Design review of a minibinder against ribosomal RNA small subunit methyltransferase A

The target was ribosomal RNA small subunit methyltransferase A from unclassified Candidatus Peregrinibacteria.

Target sequence: MELTNLNIIKSLLNKFGLYAKKSFGQNFLLNGQILTIMTDIAEISKDDHVIEIGPGLGTLTQELAKKAGKVTSIELDRNLIPILKETLKDFSNVEIINSDALLFEPSENTYKVVANIPYNITSHLISHFLQNKNPPESLTLLIQYEVAKKLCTLNPDMSVLSLGTALFGKAKFIKKVKKGSFFPVPKVDSAIIHISLYEPSEKEFIGRENAIKILNLAKKAFSQKRKKIKNPLPELKEKLTALNLAEKRPQELSIDDWENLMIPELLKIVAMQGDKPFTT

Starting binder sequence: MDEITNELIISRDADGATNYDLRRTVRRPDGSVVRYQMLVRDPFRPPTPSRIEALRQLFEARIRRAQ

Backbone model:
Amino acid sequence: MELTNLNIIKSLLNKFGLYAKKSFGQNFLLNGQILTIMTDIAEISKDDHVIEIGPGLGTLTQELAKKAGKVTSIELDRNLIPILKETLKDFSNVEIINSDALLFEPSENTYKVVANIPYNITSHLISHFLQNKNPPESLTLLIQYEVAKKLCTLNPDMSVLSLGTALFGKAKFIKKVKKGSFFPVPKVDSAIIHISLYEPSEKEFIGRENAIKILNLAKKAFSQKRKKIKNPLPELKEKLTALNLAEKRPQELSIDDWENLMIPELLKIVAMQGDKPFTT
Amino acid sequence: MDEITNELIISRDADGATNYDLRRTVRRPDGSVVRYQMLVRDPFRPPTPSRIEALRQLFEARIRRAQ
């Protein structure tokens, strides 16, 4: 069953009494090349467990199931479950869960997220997986174009979203997807992004706890994003001055700048007076 | 007039952590010597120009407060 074919989509929606319910926020992908790009970028193989958010009719789910060892698809809308049972019946490696993805806790230590995300929950879903005690290896997401651009934009136009991603991994803007690729046509274009997470023991990763501490500090600073950063963070004024950051606005700080604010948490500092040998 | 010498020694532990040893020696005209040292261990990141500059700035600020 080719779920990028408009006539097949319409027939399924009509069979299950769901035709033209645009108010559910469902936009079905018509371009199969986008599915191939997503599975290729995610490097899906038989060794992979894939968690999919918002399978819809199972369009992306079928392509994942052909390549992955296991697919767990989380769908909030119970009206889509009977359709998914029909479209995915030939795939024995697919589990469908009717649940809120924000309440889902992965049970396996190793998995990838590949998803066409509903636009209204994108930042919360990304944060949920990035900050999880059991995070994915990667996320490959089809999201709103403007959210993708914001997520991938670093200093001097940093946001809480881009910093909150960069602390946990590396984000890449892959491809713009024009809104004409969907049925019904959505109001905005989409984009494919790929986020490759740091390994927990990776030397370039400051650790989950430190990343969350930095992000919480940044949220406080971004509450007054038009002010010099010393204003929303007066308790750090001396340190910001020492690092030559006090006169910058929050969006102007680099990832290195935010991480350098954690130096006193990690340091033993010795100051000696007089004619003493240096400690080795 | 004081003679000031600055040194930075960077090394790696067997576990891959980076150690920074920042040193300043101040030799005064009267022959007295004052030494400042800041030892920093970073278990997370390799050395970068940004990290090195941040550490120099913090060392300078701490020396100023000690005076």

Every structure and every effect on binding described here was a computational prediction, not a measurement.

1. The first mutant carried V33T in the binder's third strand and L55I in its helix. V33 had grazed target G274, and L55 had rested against target I263. Predicted binding was better than that of the starting design, so this mutant became the incumbent. T33 lay lightly along target M272, Q273 and G274, and I55 stayed on I263. The binder shifted, with R51 gaining a hydrogen bond to the backbone of target E259, A61 meeting target A242, and R62 forming a salt bridge with target E265. This reseating may have supplied the gain, but neither substitution was tested alone.

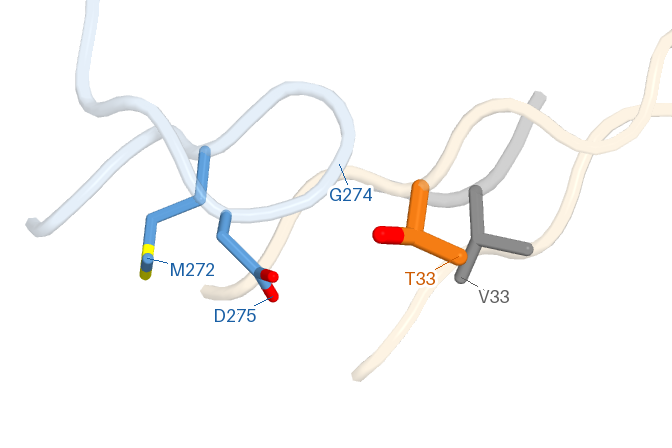
V33T near target M272, G274 and D275, with the old side chain gray, the new one orange and the target's residues blue. In every panel, a dashed line is a polar contact in that particular model; only those that persist from model to model count as bonds in the text.

2. T33V restored the strand's valine, and R45G removed a loop side chain. T33 had made only light contacts, whereas R45 had hydrogen-bonded to the backbone of target K203, leaned on target E204 and formed a salt bridge with target E259. The mutant was predicted to bind worse and was dropped. It could not be placed reliably on the target. Losing the arginine was the likelier cause, since glycine offers no charge and loosens a loop.

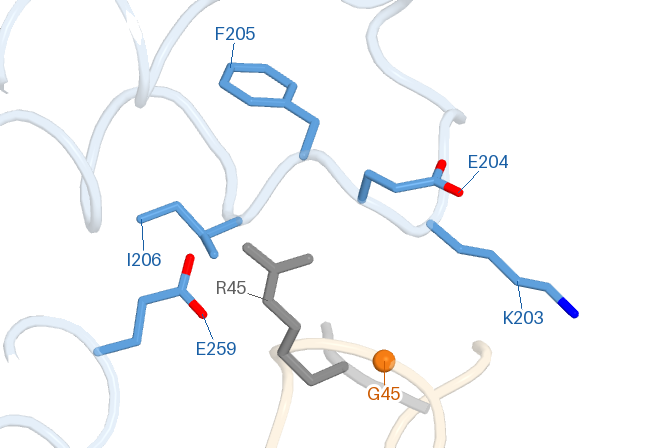
R45G with target K203, E204, I206 and E259.

3. R41F and R45H replaced two binder arginines. R41, in the third strand, had skimmed target P264, and R45 had tied the loop to target K203, E204 and E259. The model estimated that the pair greatly diminished binding, and the incumbent stood. No dependable complex emerged. Histidine is shorter than arginine and mostly uncharged, so it probably could not sustain the salt bridge, although R41F may also have contributed.

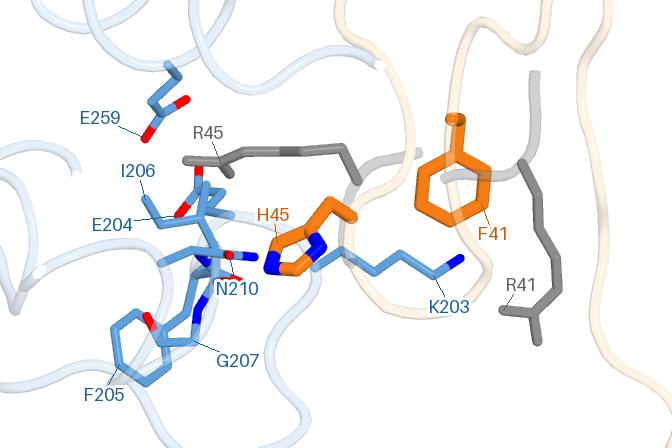
R45H and R41F with target K203, E204, I206, N210 and E259.

4. A54G and Q57E altered the binder helix, where A54 had sat against target N260 and Q57 against target L243. The mutant lost a great deal of predicted affinity and was discarded. Its position on the target was uncertain. Glycine may have weakened the helix while removing a small packing surface, and glutamate may have been unwelcome beside a leucine on a target face that also bears acidic residues.

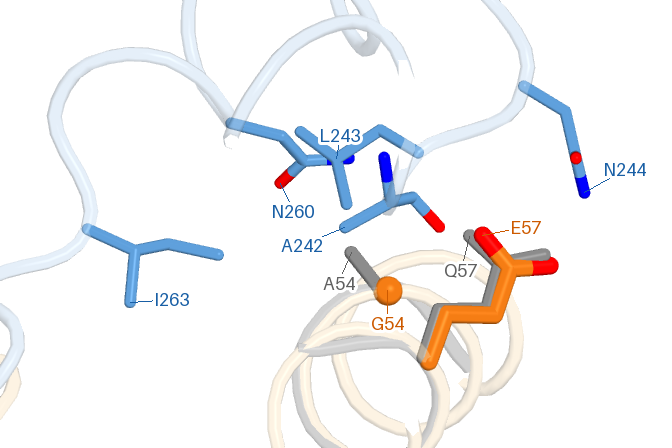
Q57E and A54G overlaid on the incumbent's pose, with target A242, L243, N260 and I263.

5. R45E reversed the charge of the loop residue that had paired with target E259, and S50T added a methyl group to a helix residue that had touched target D256. The predicted effect on binding was strongly negative, and neither was kept. The model found no convincing placement. Repulsion from target E259 was a plausible cause. Glycine, histidine and glutamate at binder position 45 had now all accompanied losses, suggesting a need for arginine, though each came with a second substitution.

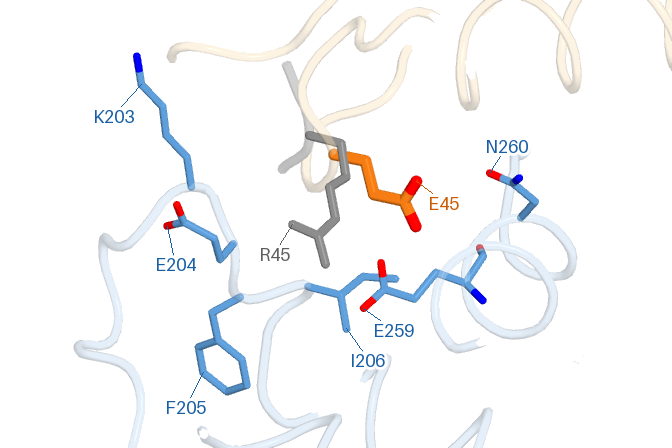
R45E overlaid on the incumbent's pose, with target K203, E204, I206 and E259.

6. F44A and S50G trimmed the binder's loop and helix. F44 had lain against target N210, and S50 against target D256. Computed binding was on par with that of the incumbent, which stayed in place. A44 met target I206, and G50 brushed target N260. Elsewhere, binder R23 reached target F278, while binder R35 gained a salt bridge with target D275 and a hydrogen bond to the backbone of target K276. Either the trimmed side chains mattered little or these new contacts made up for them.

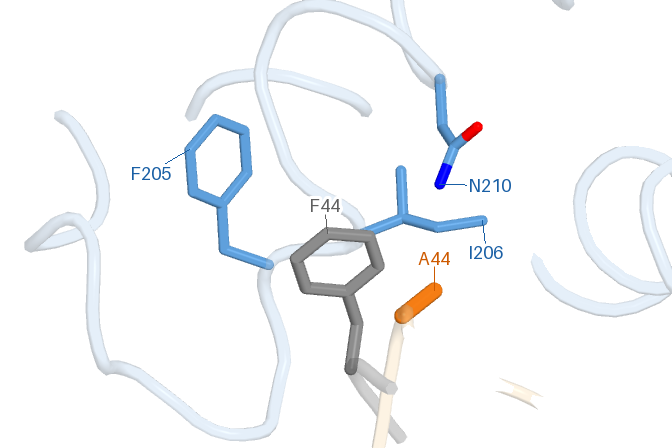
F44A with target F205, I206 and N210.

7. This mutant combined T18L, R35N, M38F and A61L. T18, in the second strand, had made no lasting target contact. In the third strand, R35 had skimmed target V270, A271, M272 and G274, and M38 had pressed on target L267, while A61 in the helix had met target A242. The mutant was dropped, with far worse predicted binding. No reliable structure was available to explain why. Leucine may have been too bulky for the space alanine had filled, but the four effects could not be separated.

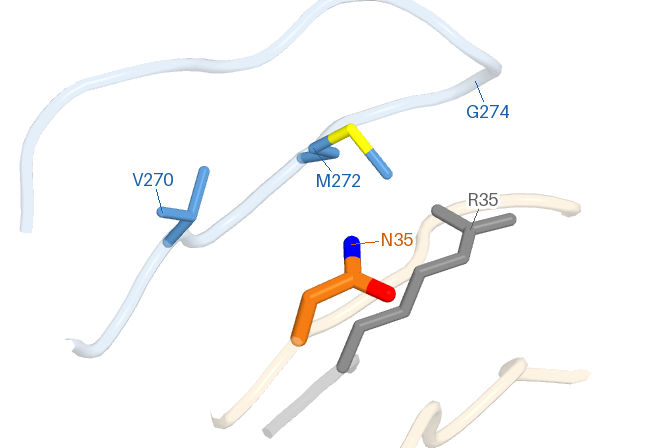
R35N with target V270, M272 and G274.

8. M38L changed the strand residue lying on target L267. R51T shortened a helix residue that had hydrogen-bonded to target N260 and the E259 backbone while resting on target I263. The model estimated that binding fell sharply, so the incumbent remained. The mutant had no well-defined docking position. Threonine probably lacked the reach to replace arginine, and its branched side chain suits helices poorly, though M38L could have shared the blame.

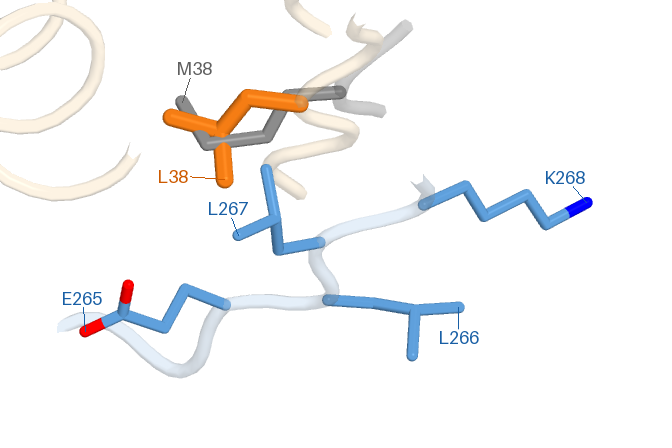
M38L with target E265, L266, L267 and K268.

9. R35K in the strand came with R51K, Q57S and L58V in the helix. R35 had loosely bordered the target around V270, R51 had engaged target E259, N260 and I263, Q57 had touched target L243, and L58 had nestled among target K239, L243 and I263. The mutant lost predicted affinity and was set aside. K51 held N260 and I263 but not E259, S57 only grazed target A242, and V58 met target L243 and E265. The binder shifted, gaining backbone hydrogen bonds from K35 to target V270 and from T33 to target M272, while binder P46, S50 and A54 came away from target K203, D256 and N260. Smaller helix side chains may have cost more than the added strand pairing returned.

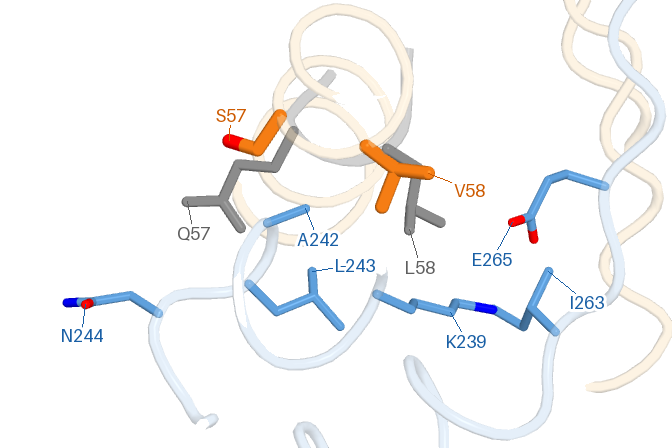
L58V and Q57S with target K239, A242, L243, I263 and E265.

10. Q37R, P46T and A66L changed the binder's strand, loop and helix end. Q37 had shared a backbone hydrogen bond with target K268, P46 had rested on target K203, and A66 had just reached target I269 and T280. The predicted effect on binding was positive, and all three entered the incumbent. R37 now paired with the backbone of target V270, and binder L39 took up K268. T46 only brushed K203, L66 settled against I269 and T280, and binder R62 lost its salt bridge with target E265. Fuller hydrophobic contact and the rearranged strand pairing were both plausible sources of the gain.

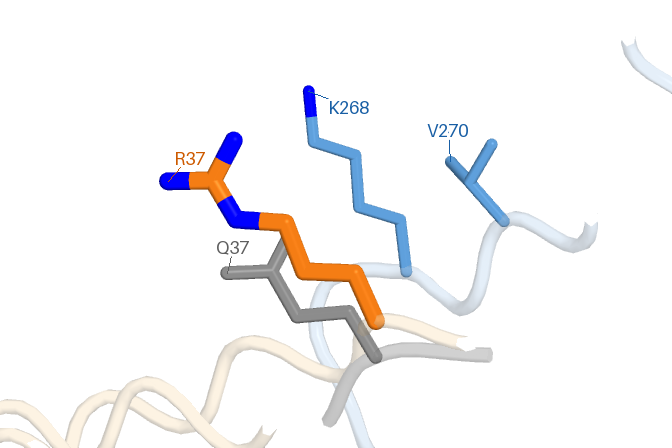
Q37R with target K268 and V270.

11. R51M and L66Q both lay in the helix. R51 had hydrogen-bonded to target E259 and N260 and leaned on target I263, and L66 had covered target I269 and T280. Predicted binding was far worse than that of the incumbent, and the pair was rejected. The complex was too uncertain to read. Methionine cannot donate arginine's side-chain hydrogen bonds, and glutamine is a polar substitute for leucine, so either could have been responsible.

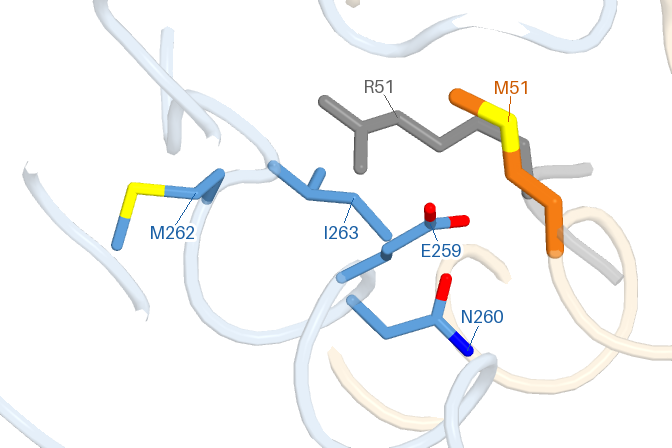
R51M with target E259, N260, M262 and I263.

12. L39Y, S50V, L58R and L66F were made together. L39 had paired with the backbone of target L267 and K268. Along the helix, S50 had contacted target D256 and N260, L58 target L243 and I263, and L66 target I269 and T280. This mutant was dropped as a far weaker predicted binder. No trustworthy arrangement was found. Placing a charge between hydrophobic target residues made L58R a likely culprit, but the larger aromatics and the loss of serine's hydroxyl may also have hurt.

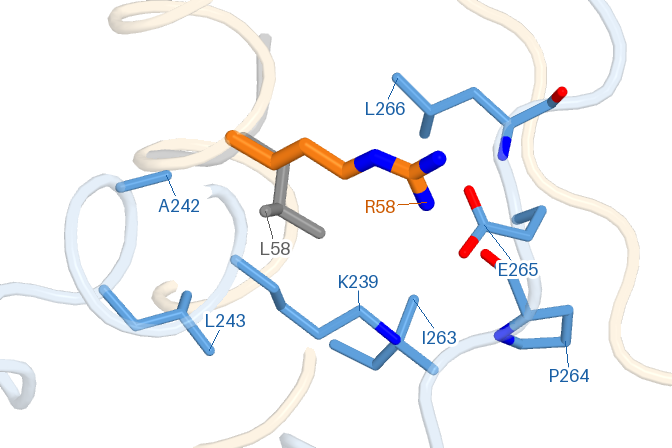
L58R overlaid on the incumbent's pose, with target K239, L243, I263 and L266.

13. P43Y and F44W in the loop accompanied R51K in the helix. P43 had grazed target P264, F44 had lain on target N210 and P264, and R51 had engaged target E259, N260 and I263. The model estimated that binding was essentially unchanged, and the incumbent was retained. Y43 found no stable partner, W44 spread across target I206, N210, I214, E259 and M262, and K51 kept I263 and formed a salt bridge with E259. Binder R45 gained a salt bridge with target D256, but binder L39 lost its backbone bond to target K268. Gains and losses may have cancelled, and lysine appeared tolerable at position 51 in this setting.

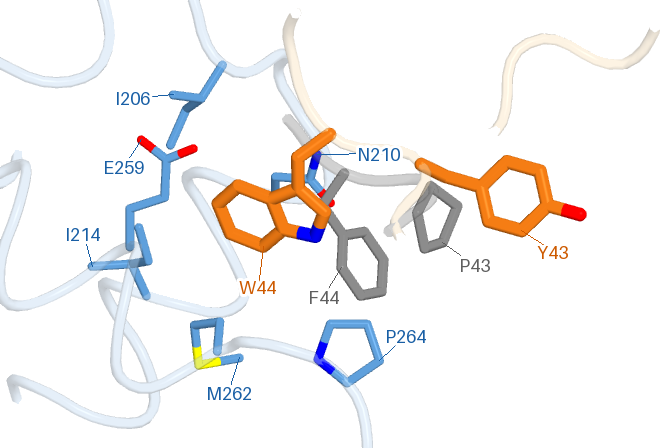
F44W and P43Y with target I206, N210, I214, E259, M262 and P264.

14. M38F was paired with P43E. In the strand, M38 had rested on target L266, and in the loop, P43 had lightly touched target P264. The mutant gained predicted affinity and became the incumbent. F38 extended across target L266, L267 and K268, while E43 only brushed target N210. Binder R37 and L39 closed onto target I269, with R37 adding a backbone hydrogen bond, although L39 left target K268 and binder Y36 left target A271. The ring's broader coverage may have helped, but it was not isolated from P43E. The result suggested that the loss in mutant 7 arose from the setting or the other substitutions rather than from phenylalanine as such.

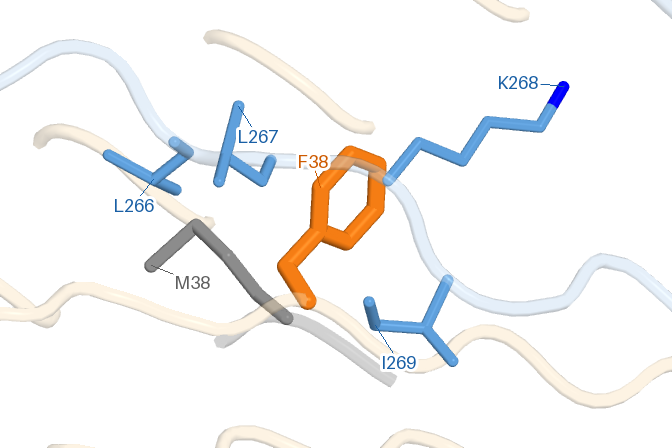
M38F with target L266, L267, K268 and I269.

15. R35Q and E43Q each neutralized a binder charge. R35 had paired through its backbone with target M272, and E43 had skimmed target N210. The predicted effect on binding was about neutral, and neither was carried forward. Q35 made only glancing contact with target A271 and M272, and Q43 had no persistent partner. Neither charge seemed essential, and the contacts did not explain why losing the backbone bond cost so little.

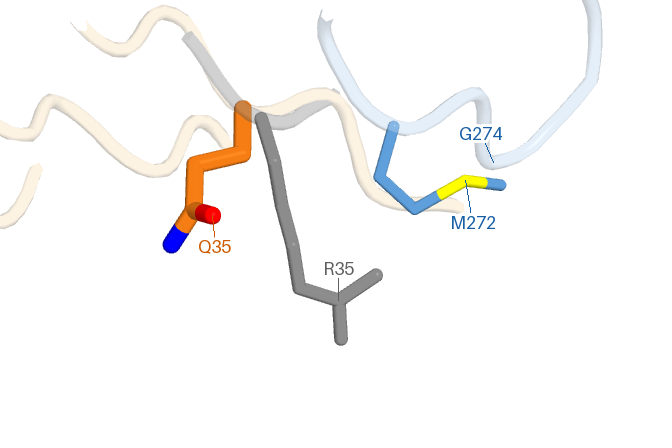
R35Q with target M272 and G274.

16. This mutant combined D2S, V34R, R35Y and Q57R. D2, near the binder's N-terminus, had no consistent target contact. In the strand, V34 had touched target F278 and R35 had paired with target M272, while Q57 in the helix had lain on target L243. Modelled binding was better than that of the incumbent, and all four were kept. S2 still had no partner. R34 retained F278 and hydrogen-bonded to target Q273, Y35 kept the backbone pairing while covering target V270, and R57 stayed on L243. The backbone of binder F44 gained a hydrogen bond to target N210, and binder A61 left target A242. Added side-chain contact along the strand was a reasonable explanation, though no single substitution could be credited.

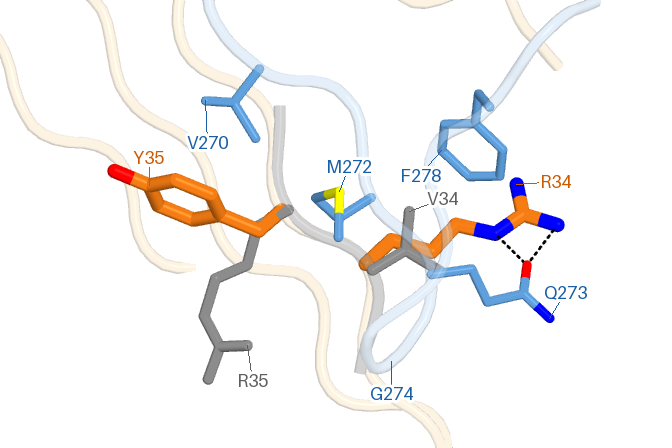
R35Y and V34R with target V270, M272, Q273, G274 and F278.

Mutant 16 was the best design overall, with a confidently modelled interface and far better predicted binding than the start. It carried D2S, V33T, V34R, R35Y, Q37R, M38F, P43E, P46T, L55I, Q57R and A66L.

Final binder sequence: MSEITNELIISRDADGATNYDLRRTVRRPDGSTRYYRFLVRDEFRTPTPSRIEAIRRLFEARIRRLQ

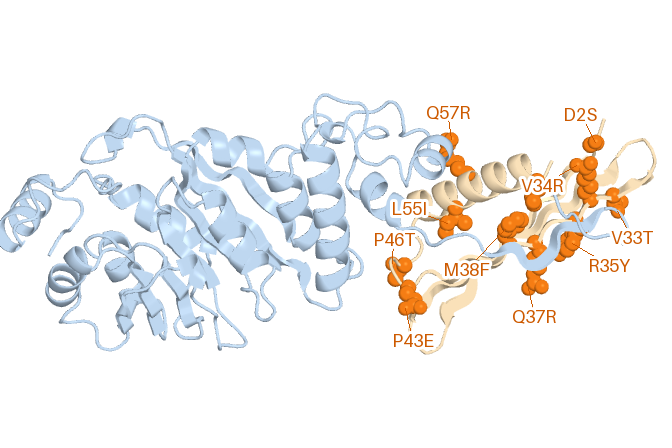
The whole final complex, with the target pale blue, the binder pale orange and the side chains that differ from the start as orange spheres.

The predictions favored a binder whose third strand paired with the target from L267 to G274, through the backbones of binder positions 33, 35, 37 and 39. The preferred side chains reinforced that pairing: aromatics at 35 and 38 over target V270 and L266 to K268, a long hydrogen-bond donor at 34 for target Q273, and leucine at 39 against target I269.

In the binder helix, they favored aliphatic residues at 55 and 58 on the patch formed by target L243, I263 and L266, with alanine retained at 54 and 61, a long side chain at 57 and leucine at 66. Near target E259 and N260, they favored long, positive side chains, namely arginine at binder position 45 and arginine or possibly lysine at 51. Binder positions 43 and 44 were permissive, and extra bulk there brought no evident gain.

The substitutions to avoid, all inferred from mutants with several changes, were those that replaced binder R45, removed the positive charge at 51, shrank or charged L58, put glycine at 54 or glutamate at 57, enlarged A61, or made position 66 polar.